# Designing a minibinder for a type 12 methyltransferase

The target, methyltransferase type 12 from Eubacteriales (possibly one domain of it): MSFDQRAKTWDNDRRIKLAKIIATEIGNSLATNKELSAMEFGCGTGLISFNLYDKFKKITLIDSSKGMIDVLNAKIDEYKVSNMESLHLDITDENSLDIKFDVIYTSMVLHHIENTSSIINTFYKLLNEDGYLCIVDLDEEDGSFHKGHDDFHGHNGFNQEKLKDILIDAGFKAVESKTFYHGEKIVEDEKIDYSLFLMKSRK

The starting binder, 63 residues with four helices: QPMTKEEQAQYYIDNGMVEETIELLEENPEIANTPEIRIGLKVLKKAHADGDPKEAQKVLKSL

Structure prediction before any mutation:
Amino acid sequence: MSFDQRAKTWDNDRRIKLAKIIATEIGNSLATNKELSAMEFGCGTGLISFNLYDKFKKITLIDSSKGMIDVLNAKIDEYKVSNMESLHLDITDENSLDIKFDVIYTSMVLHHIENTSSIINTFYKLLNEDGYLCIVDLDEEDGSFHKGHDDFHGHNGFNQEKLKDILIDAGFKAVESKTFYHGEKIVEDEKIDYSLFLMKSRK
Amino acid sequence: QPMTKEEQAQYYIDNGMVEETIELLEENPEIANTPEIRIGLKVLKKAHADGDPKEAQKVLKSL
Repeated sequence: MSFDQRAKTWDNDRRIKLAKIIATEIGNSLATNKELSAMEFGCGTGLISFNLYDKFKKITLIDSSKGMIDVLNAKIDEYKVSNMESLHLDITDENSLDIKFDVIYTSMVLHHIENTSSIINTFYKLLNEDGYLCIVDLDEEDGSFHKGHDDFHGHNGFNQEKLKDILIDAGFKAVESKTFYHGEKIVEDEKIDYSLFLMKSRK
Repeated sequence: QPMTKEEQAQYYIDNGMVEETIELLEENPEIANTPEIRIGLKVLKKAHADGDPKEAQKVLKSL
């Protein structure tokens, strides 16, 4: 595939393809079954969970954006998916959820959250005993990934060893991680290389 | 070479151009015929009409 061909495609197709790759990696990393409940943190329009819902009893999809939740709900209705529900909620605020989950996954969201330790502690509390947290995010990079986005105030990816330490400090066990994807994107007419890791841990 | 409609869409999206994106997709339904784009466009139009530019920008980026 030439650079010119990639530059001419609408980014939507790339995001859909990437979401399938990420969902496959999550599904392969976990012992999923229809007896398990899951939560996706920062679900957006649900691209990840729409590739995973047949693996779980129920998925609760959480996002703080009303616009994203509106798109997600319209998709749930159109695709007639009966085991997904959405919550318009910012759990980084002082919010209470009375339910716990067997699996929590989050993809390409954590680098937007300023207080990493705080959100990791929240995930720990929301998991049932022996539950799994699965994080997919950017490996540490020089800031090129969000170049031109003036509203970006997050992290330039993660050092996997430092993130593991945060999970261990929160109480997680069996913390394993691996880079599983290398990709390219076009930012301001430059090709930017990036990579994604998956980090899996158990409560 | 003149931009294709898909390239034009990506350009408008990258530059936060909500009204231009809506007009382009409405005038060119053949590039907006996937569920992802069709549903996203509907939500974008509502966010824009309601005068919620922050949410409109988030929905725009999802296209």

The site on the target comprises Thr9, Trp10, Thr45 and Ser65 in loops, and Asp11, Asn12, Arg15 and much of the stretch from Lys66 to Tyr79 in helices. Every structure here is computed, and every binding outcome is inferred from those structures rather than measured. Each step makes replacements in the binder and is compared with the best design so far.

Step 1. The starting binder has no reliable placement on the target, so we cannot say what its residues touch. How do alanine 9 to methionine (helix 1) and lysine 58 to leucine (helix 4) look for binding? Prediction: Unremarkable, with binding about unchanged. Placement stays uncertain, and we keep the starting design.

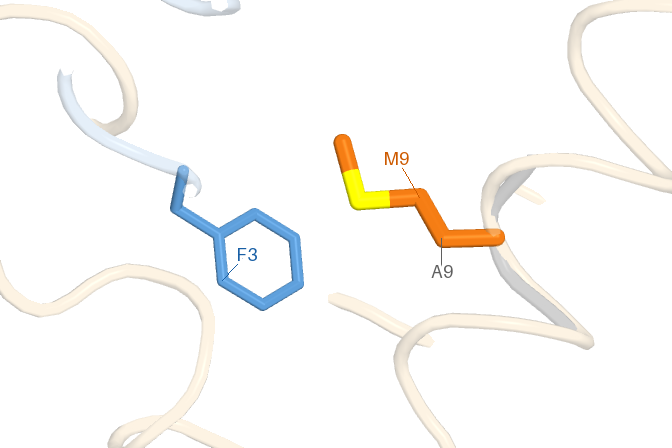
Alanine 9 to methionine near target Phe3, with the old binder overlaid on the new pose, the old side chain gray, the new one orange and the target blue. The close-ups each come from a single predicted structure, whose polar contacts are dashed; the text counts only contacts that most of the models share.

Step 2. Do arginine 38 to valine and isoleucine 39 to histidine (helix 3), with glutamate 55 to lysine and lysine 58 to glutamate (helix 4), sacrifice binding strength? Prediction: Yes, strength is sacrificed. There are no dependable contacts to explain why, and we drop all four.

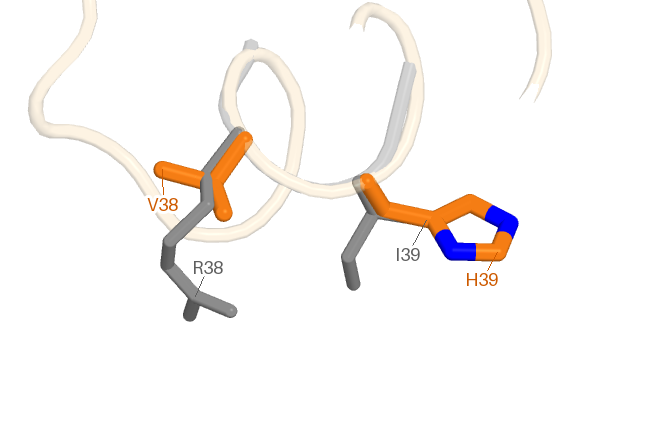
Isoleucine 39 to histidine and arginine 38 to valine in overlay, with no target residue near enough to draw.

Step 3. Could you say whether the binder attaches better after alanine 9 to phenylalanine (helix 1) and valine 43 to aspartate (helix 3)? Prediction: No, it attaches less well. Aspartate generally suits helices poorly, but neither replacement can be singled out, and neither stays.

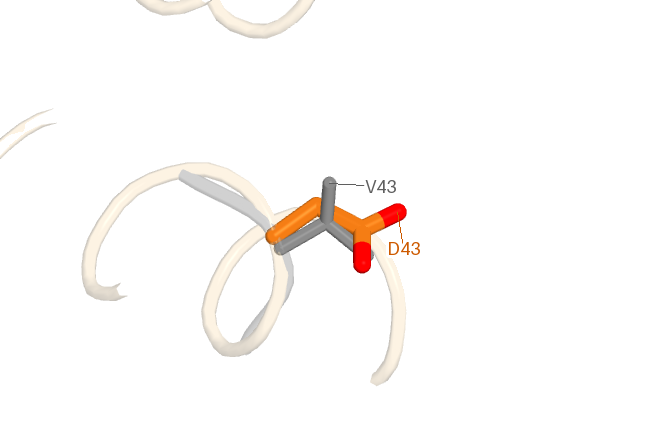
Valine 43 to aspartate in overlay, with no target residue in drawing range.

Step 4. Would the binder bind better or worse after valine 43 to tyrosine (helix 3) and serine 62 to tryptophan (helix 4)? Prediction: Worse, apparently. The two aromatic rings bring no settled interface, and we set them aside.

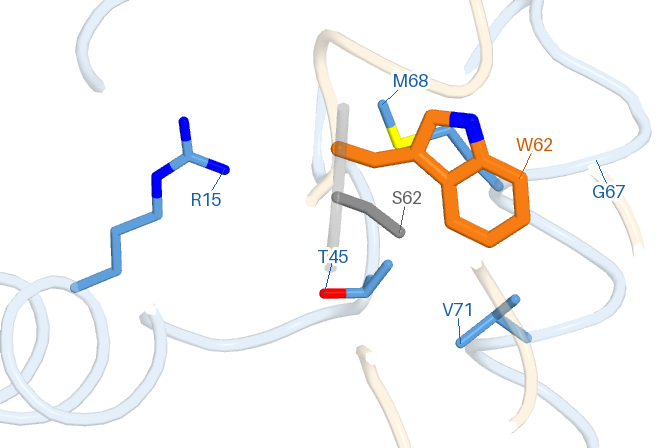
Serine 62 to tryptophan, with target Arg15, Thr45, Gly67, Met68 and Val71.

Step 5. How does serine 62 to methionine look on its own? Prediction: Poor; binding deteriorates. Perhaps this position dislikes bulk, though the docking is too uncertain to show it. Serine stays.

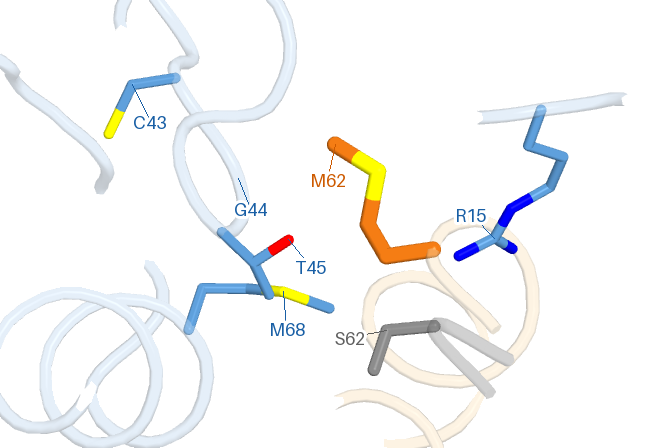
Serine 62 to methionine, with target Arg15, Cys43, Gly44, Thr45 and Met68.

Step 6. Do glutamate 36 to leucine (helix 3) and leucine 63 to threonine (the chain's end) sacrifice strength? Prediction: Yes, strength is lost. With the binder still unplaced, the cause is unclear, and we discard both.

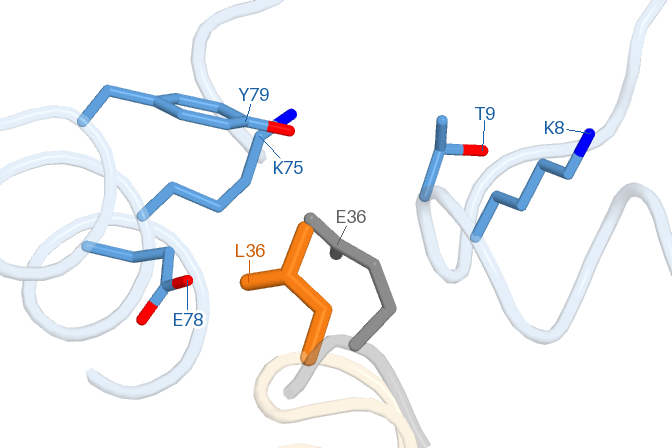
Glutamate 36 to leucine in overlay, with target Lys8, Thr9, Lys75, Glu78 and Tyr79.

Step 7. Can you tell whether the binder attaches better after glutamine 10 to glutamate (helix 1) and lysine 61 to leucine (helix 4)? Prediction: No, it attaches less well. Both make the binder more negative, but no trustworthy contact ties that to the result. Neither is kept.

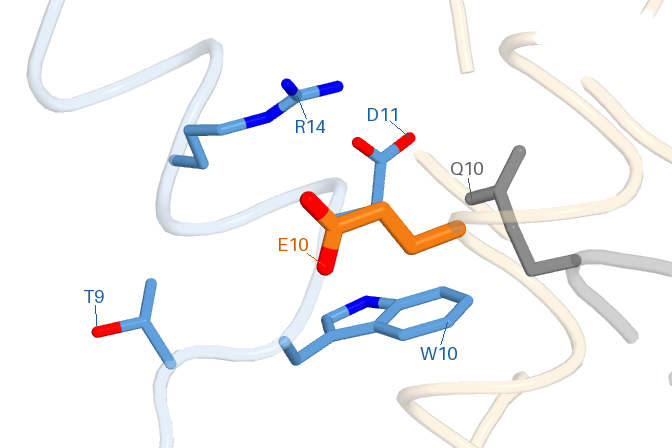
Glutamine 10 to glutamate, with target Thr9, Trp10, Asp11 and Arg14.

Step 8. Would binding be better or worse after glutamate 6 to methionine (helix 1) and arginine 38 to lysine (helix 3)? Prediction: Worse, it seems. Again there is no clear interface to interpret, and the start remains the best design so far.

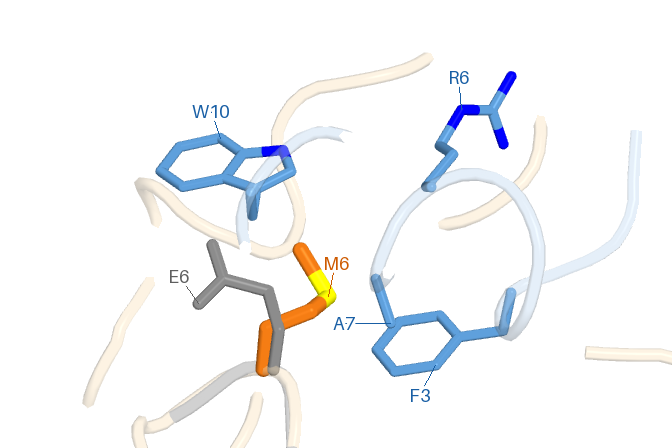
Glutamate 6 to methionine in overlay, with target Phe3, Arg6, Ala7 and Trp10.

Step 9. How does glycine 40 to histidine, in helix 3, look for binding? Prediction: Promising; binding improves. The binder now takes a definite position, with His40 resting against target Thr45 and Val71. The ring probably supplies packing surface that glycine lacks, and losing a flexible glycine may also steady the helix. We carry His40 forward.

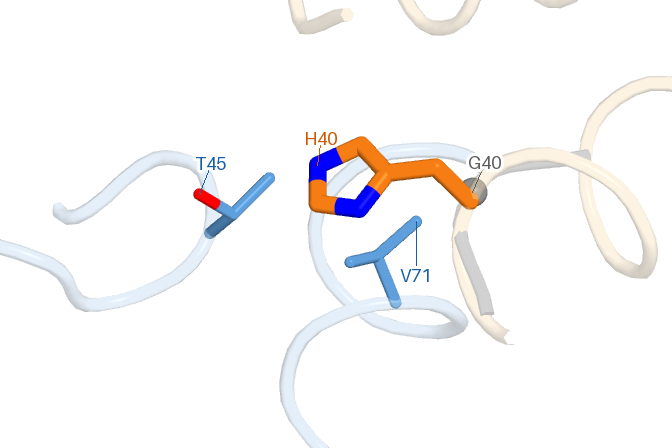
Glycine 40 to histidine, with target Thr45 and Val71.

Step 10. In helix 4, binder Glu55 and Lys58 both lie against target Ser65, and Glu55 hydrogen-bonds to that serine and to the backbone of Lys66 and Gly67. Do glutamate 55 to glutamine and lysine 58 to leucine sacrifice strength? Prediction: Yes, strength is sacrificed. Gln55 bonds to target Asp70 instead, and Leu58 only grazes Lys66 and Gly67. Binder Pro35 and Ile39 shift onto target Tyr79, while binder Val59 loses target Gly67. A carboxylate plausibly suits the backbone amides at the start of this target helix better than neutral glutamine does, though Leu58 may share the blame. We keep neither.

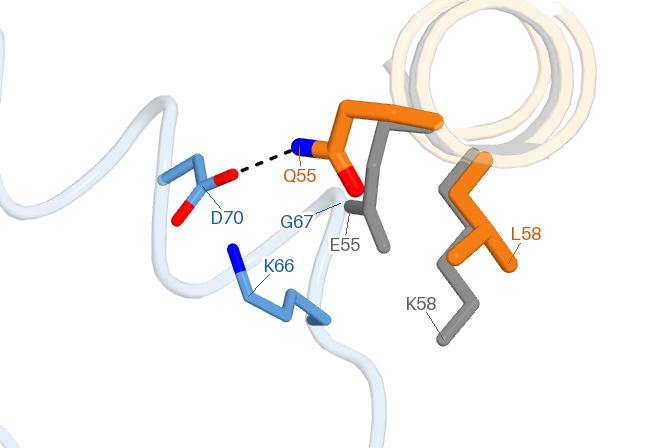
Glutamate 55 to glutamine and lysine 58 to leucine in overlay, with target Lys66, Gly67 and Asp70.

Step 11. Binder Glu7 (helix 1) touches target Thr9, while Ala47 (helix 3) has no consistent partner. Could you say whether the binder attaches better after glutamate 7 to arginine and alanine 47 to histidine? Prediction: Yes, it attaches better. His47 meets target Lys66 and Gly67 and hydrogen-bonds to Asp70. Arg7 makes no lasting contact, and binder Lys61 loses a backbone hydrogen bond to target Arg15. Histidine's longer reach is the likelier explanation, but it is not tested alone. Both go forward.

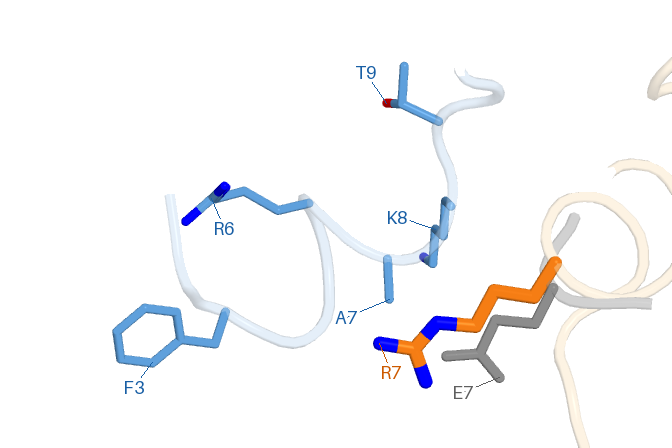
Glutamate 7 to arginine, with target Phe3, Arg6, Ala7, Lys8 and Thr9.

Step 12. In helix 4, Lys58 leans on target Ser65, and Val59 on target Gly67 and Val71. Would binding be better or worse after lysine 58 to arginine and valine 59 to histidine? Prediction: Far worse. The binder no longer docks reliably. A larger, polar ring may not fit where valine approaches the target helix, although the arginine could also matter. We drop both.

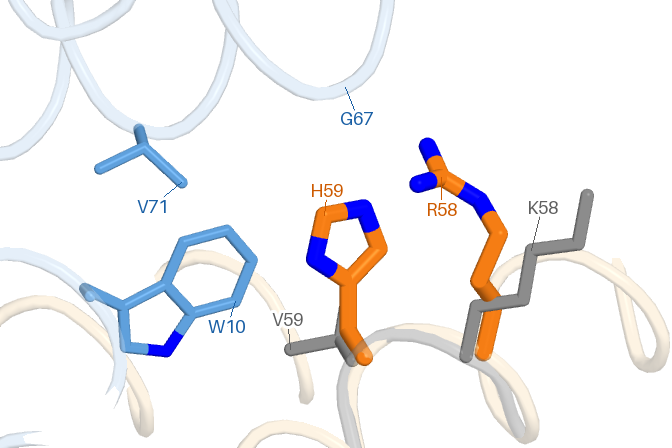
Valine 59 to histidine and lysine 58 to arginine in overlay, with target Trp10, Gly67 and Val71.

Step 13. Binder Glu6 contacts target Trp10, and binder Ser62 sits against target Met68. How do glutamate 6 to valine and serine 62 to phenylalanine look? Prediction: Very poor; binding deteriorates sharply. The placement again becomes uncertain. Crowding at position 62 would agree with steps 4 and 5, though Val6 cannot be cleared. Neither stays.

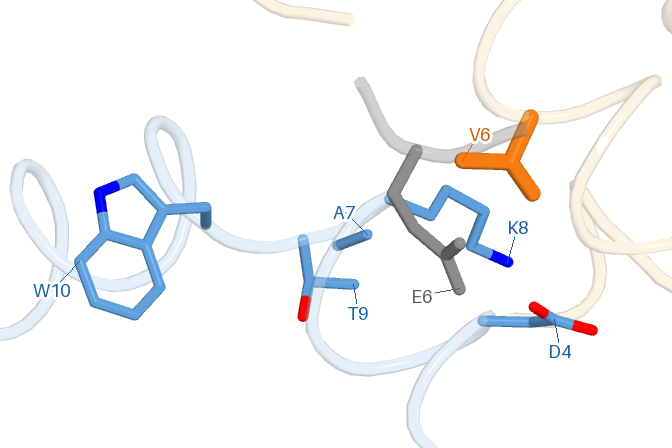
Glutamate 6 to valine, with target Asp4, Ala7, Lys8, Thr9 and Trp10.

Step 14. Neither Asp14 (helix 1) nor Glu23 (helix 2) touches the target consistently. Do aspartate 14 to glutamate and glutamate 23 to lysine sacrifice strength? Prediction: No, strength improves. Glu14 forms a salt bridge with target Lys8, while Lys23 finds no partner. Binder Gln10 moves from target Asp11 to Thr9 and Trp10, and binder Glu6 trades its packing against Trp10 for a hydrogen bond between backbones. Glutamate's extra length may help, but the two effects are not separated. We keep both.

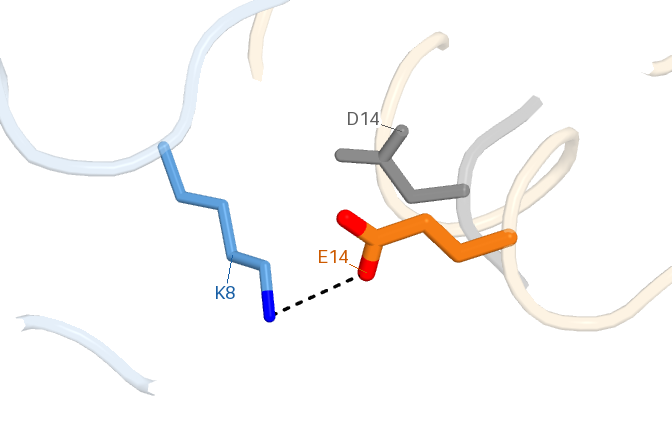
Aspartate 14 to glutamate, with target Lys8.

Step 15. Binder Thr21 and Leu24 (helix 2) and Asn33 (a loop) lack regular target contacts, while Leu63 makes a backbone hydrogen bond to target Arg15. Can you tell whether the binder attaches better after threonine 21 to leucine, leucine 24 to phenylalanine, asparagine 33 to aspartate and leucine 63 to phenylalanine? Prediction: Yes, it attaches better. Of the four, only Phe63 engages the target, at Trp10. Binder Glu6 returns to packing against Trp10 and binder Lys46 gains a salt bridge with Asp70, while Glu55 and Val59 lose packing against target Lys66 and Val71, respectively. The aromatic pairing is a plausible cause, though the other replacements may act through the binder's fold. All four stay.

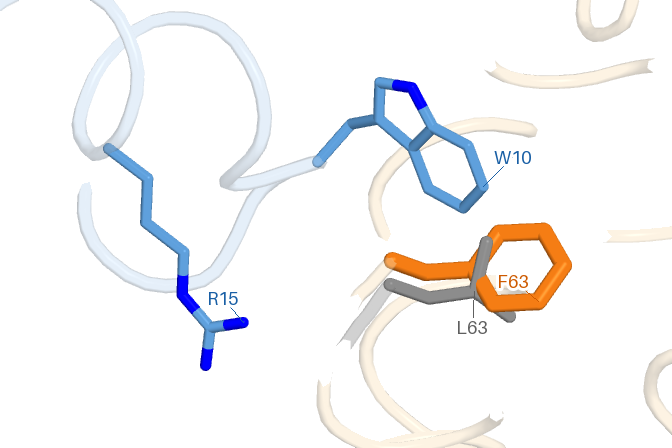
Leucine 63 to phenylalanine, with target Trp10 and Arg15.

Step 16. Binder Ser62 still sits against target Met68. Would binding be better or worse after serine 62 to glutamine? Prediction: Much worse. Gln62 keeps Met68 and adds packing against target Thr45 and a backbone hydrogen bond to Arg15, so the contacts alone do not explain the loss. Every larger residue tried here accompanies weaker predicted binding, which suggests that space is tight. Serine stays.

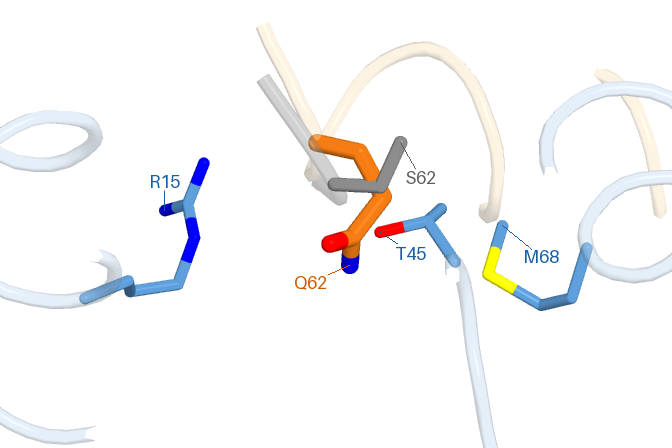
Serine 62 to glutamine, with target Arg15, Thr45 and Met68.

The best design overall, predicted to bind far better than the start, combines steps 9, 11, 14 and 15: QPMTKERQAQYYIENGMVEELIKFLEENPEIADTPEIRIHLKVLKKHHADGDPKEAQKVLKSF

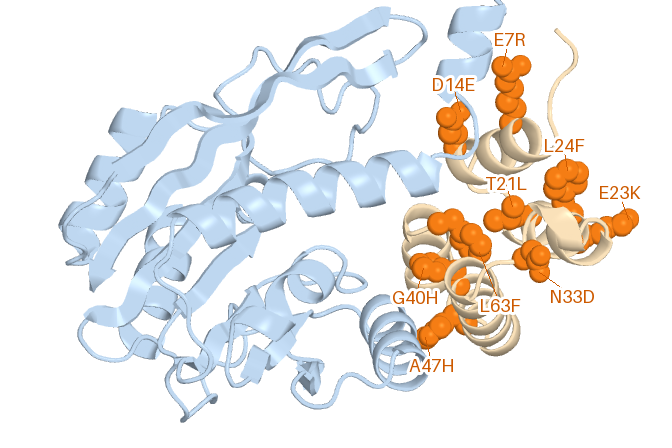
The whole final complex, with the target pale blue, the binder pale orange and the side chains that differ from the start as orange spheres.

So what does this target want? In binder helix 3, the predictions favor histidine over glycine at position 40, against target Val71, the only gain traced to a single replacement. Hydrophobic Ile39 and Val43 cover the same target helix. Polar residues flank them, with binder Glu36 pairing with target Lys75, and binder Lys46 and His47 with target Asp70.

Around target Trp10, the favored design gathers mostly nonpolar surface from Ala9, Ile13, Ile37 and aromatic Phe63, joined by Glu6. Binder Glu14 is a less certain asset, because in the final model it lies near the like charge of target Asp11 and no longer bridges to Lys8.

In helix 4, the predictions favor glutamate at 55 for hydrogen bonds to target Ser65 through Gly67, lysine at 58, compact valine at 59 and small serine at 62. They argue against the paired replacements tried at 55 and 58 or at 58 and 59, and most consistently against a larger side chain at 62, whether hydrophobic or polar.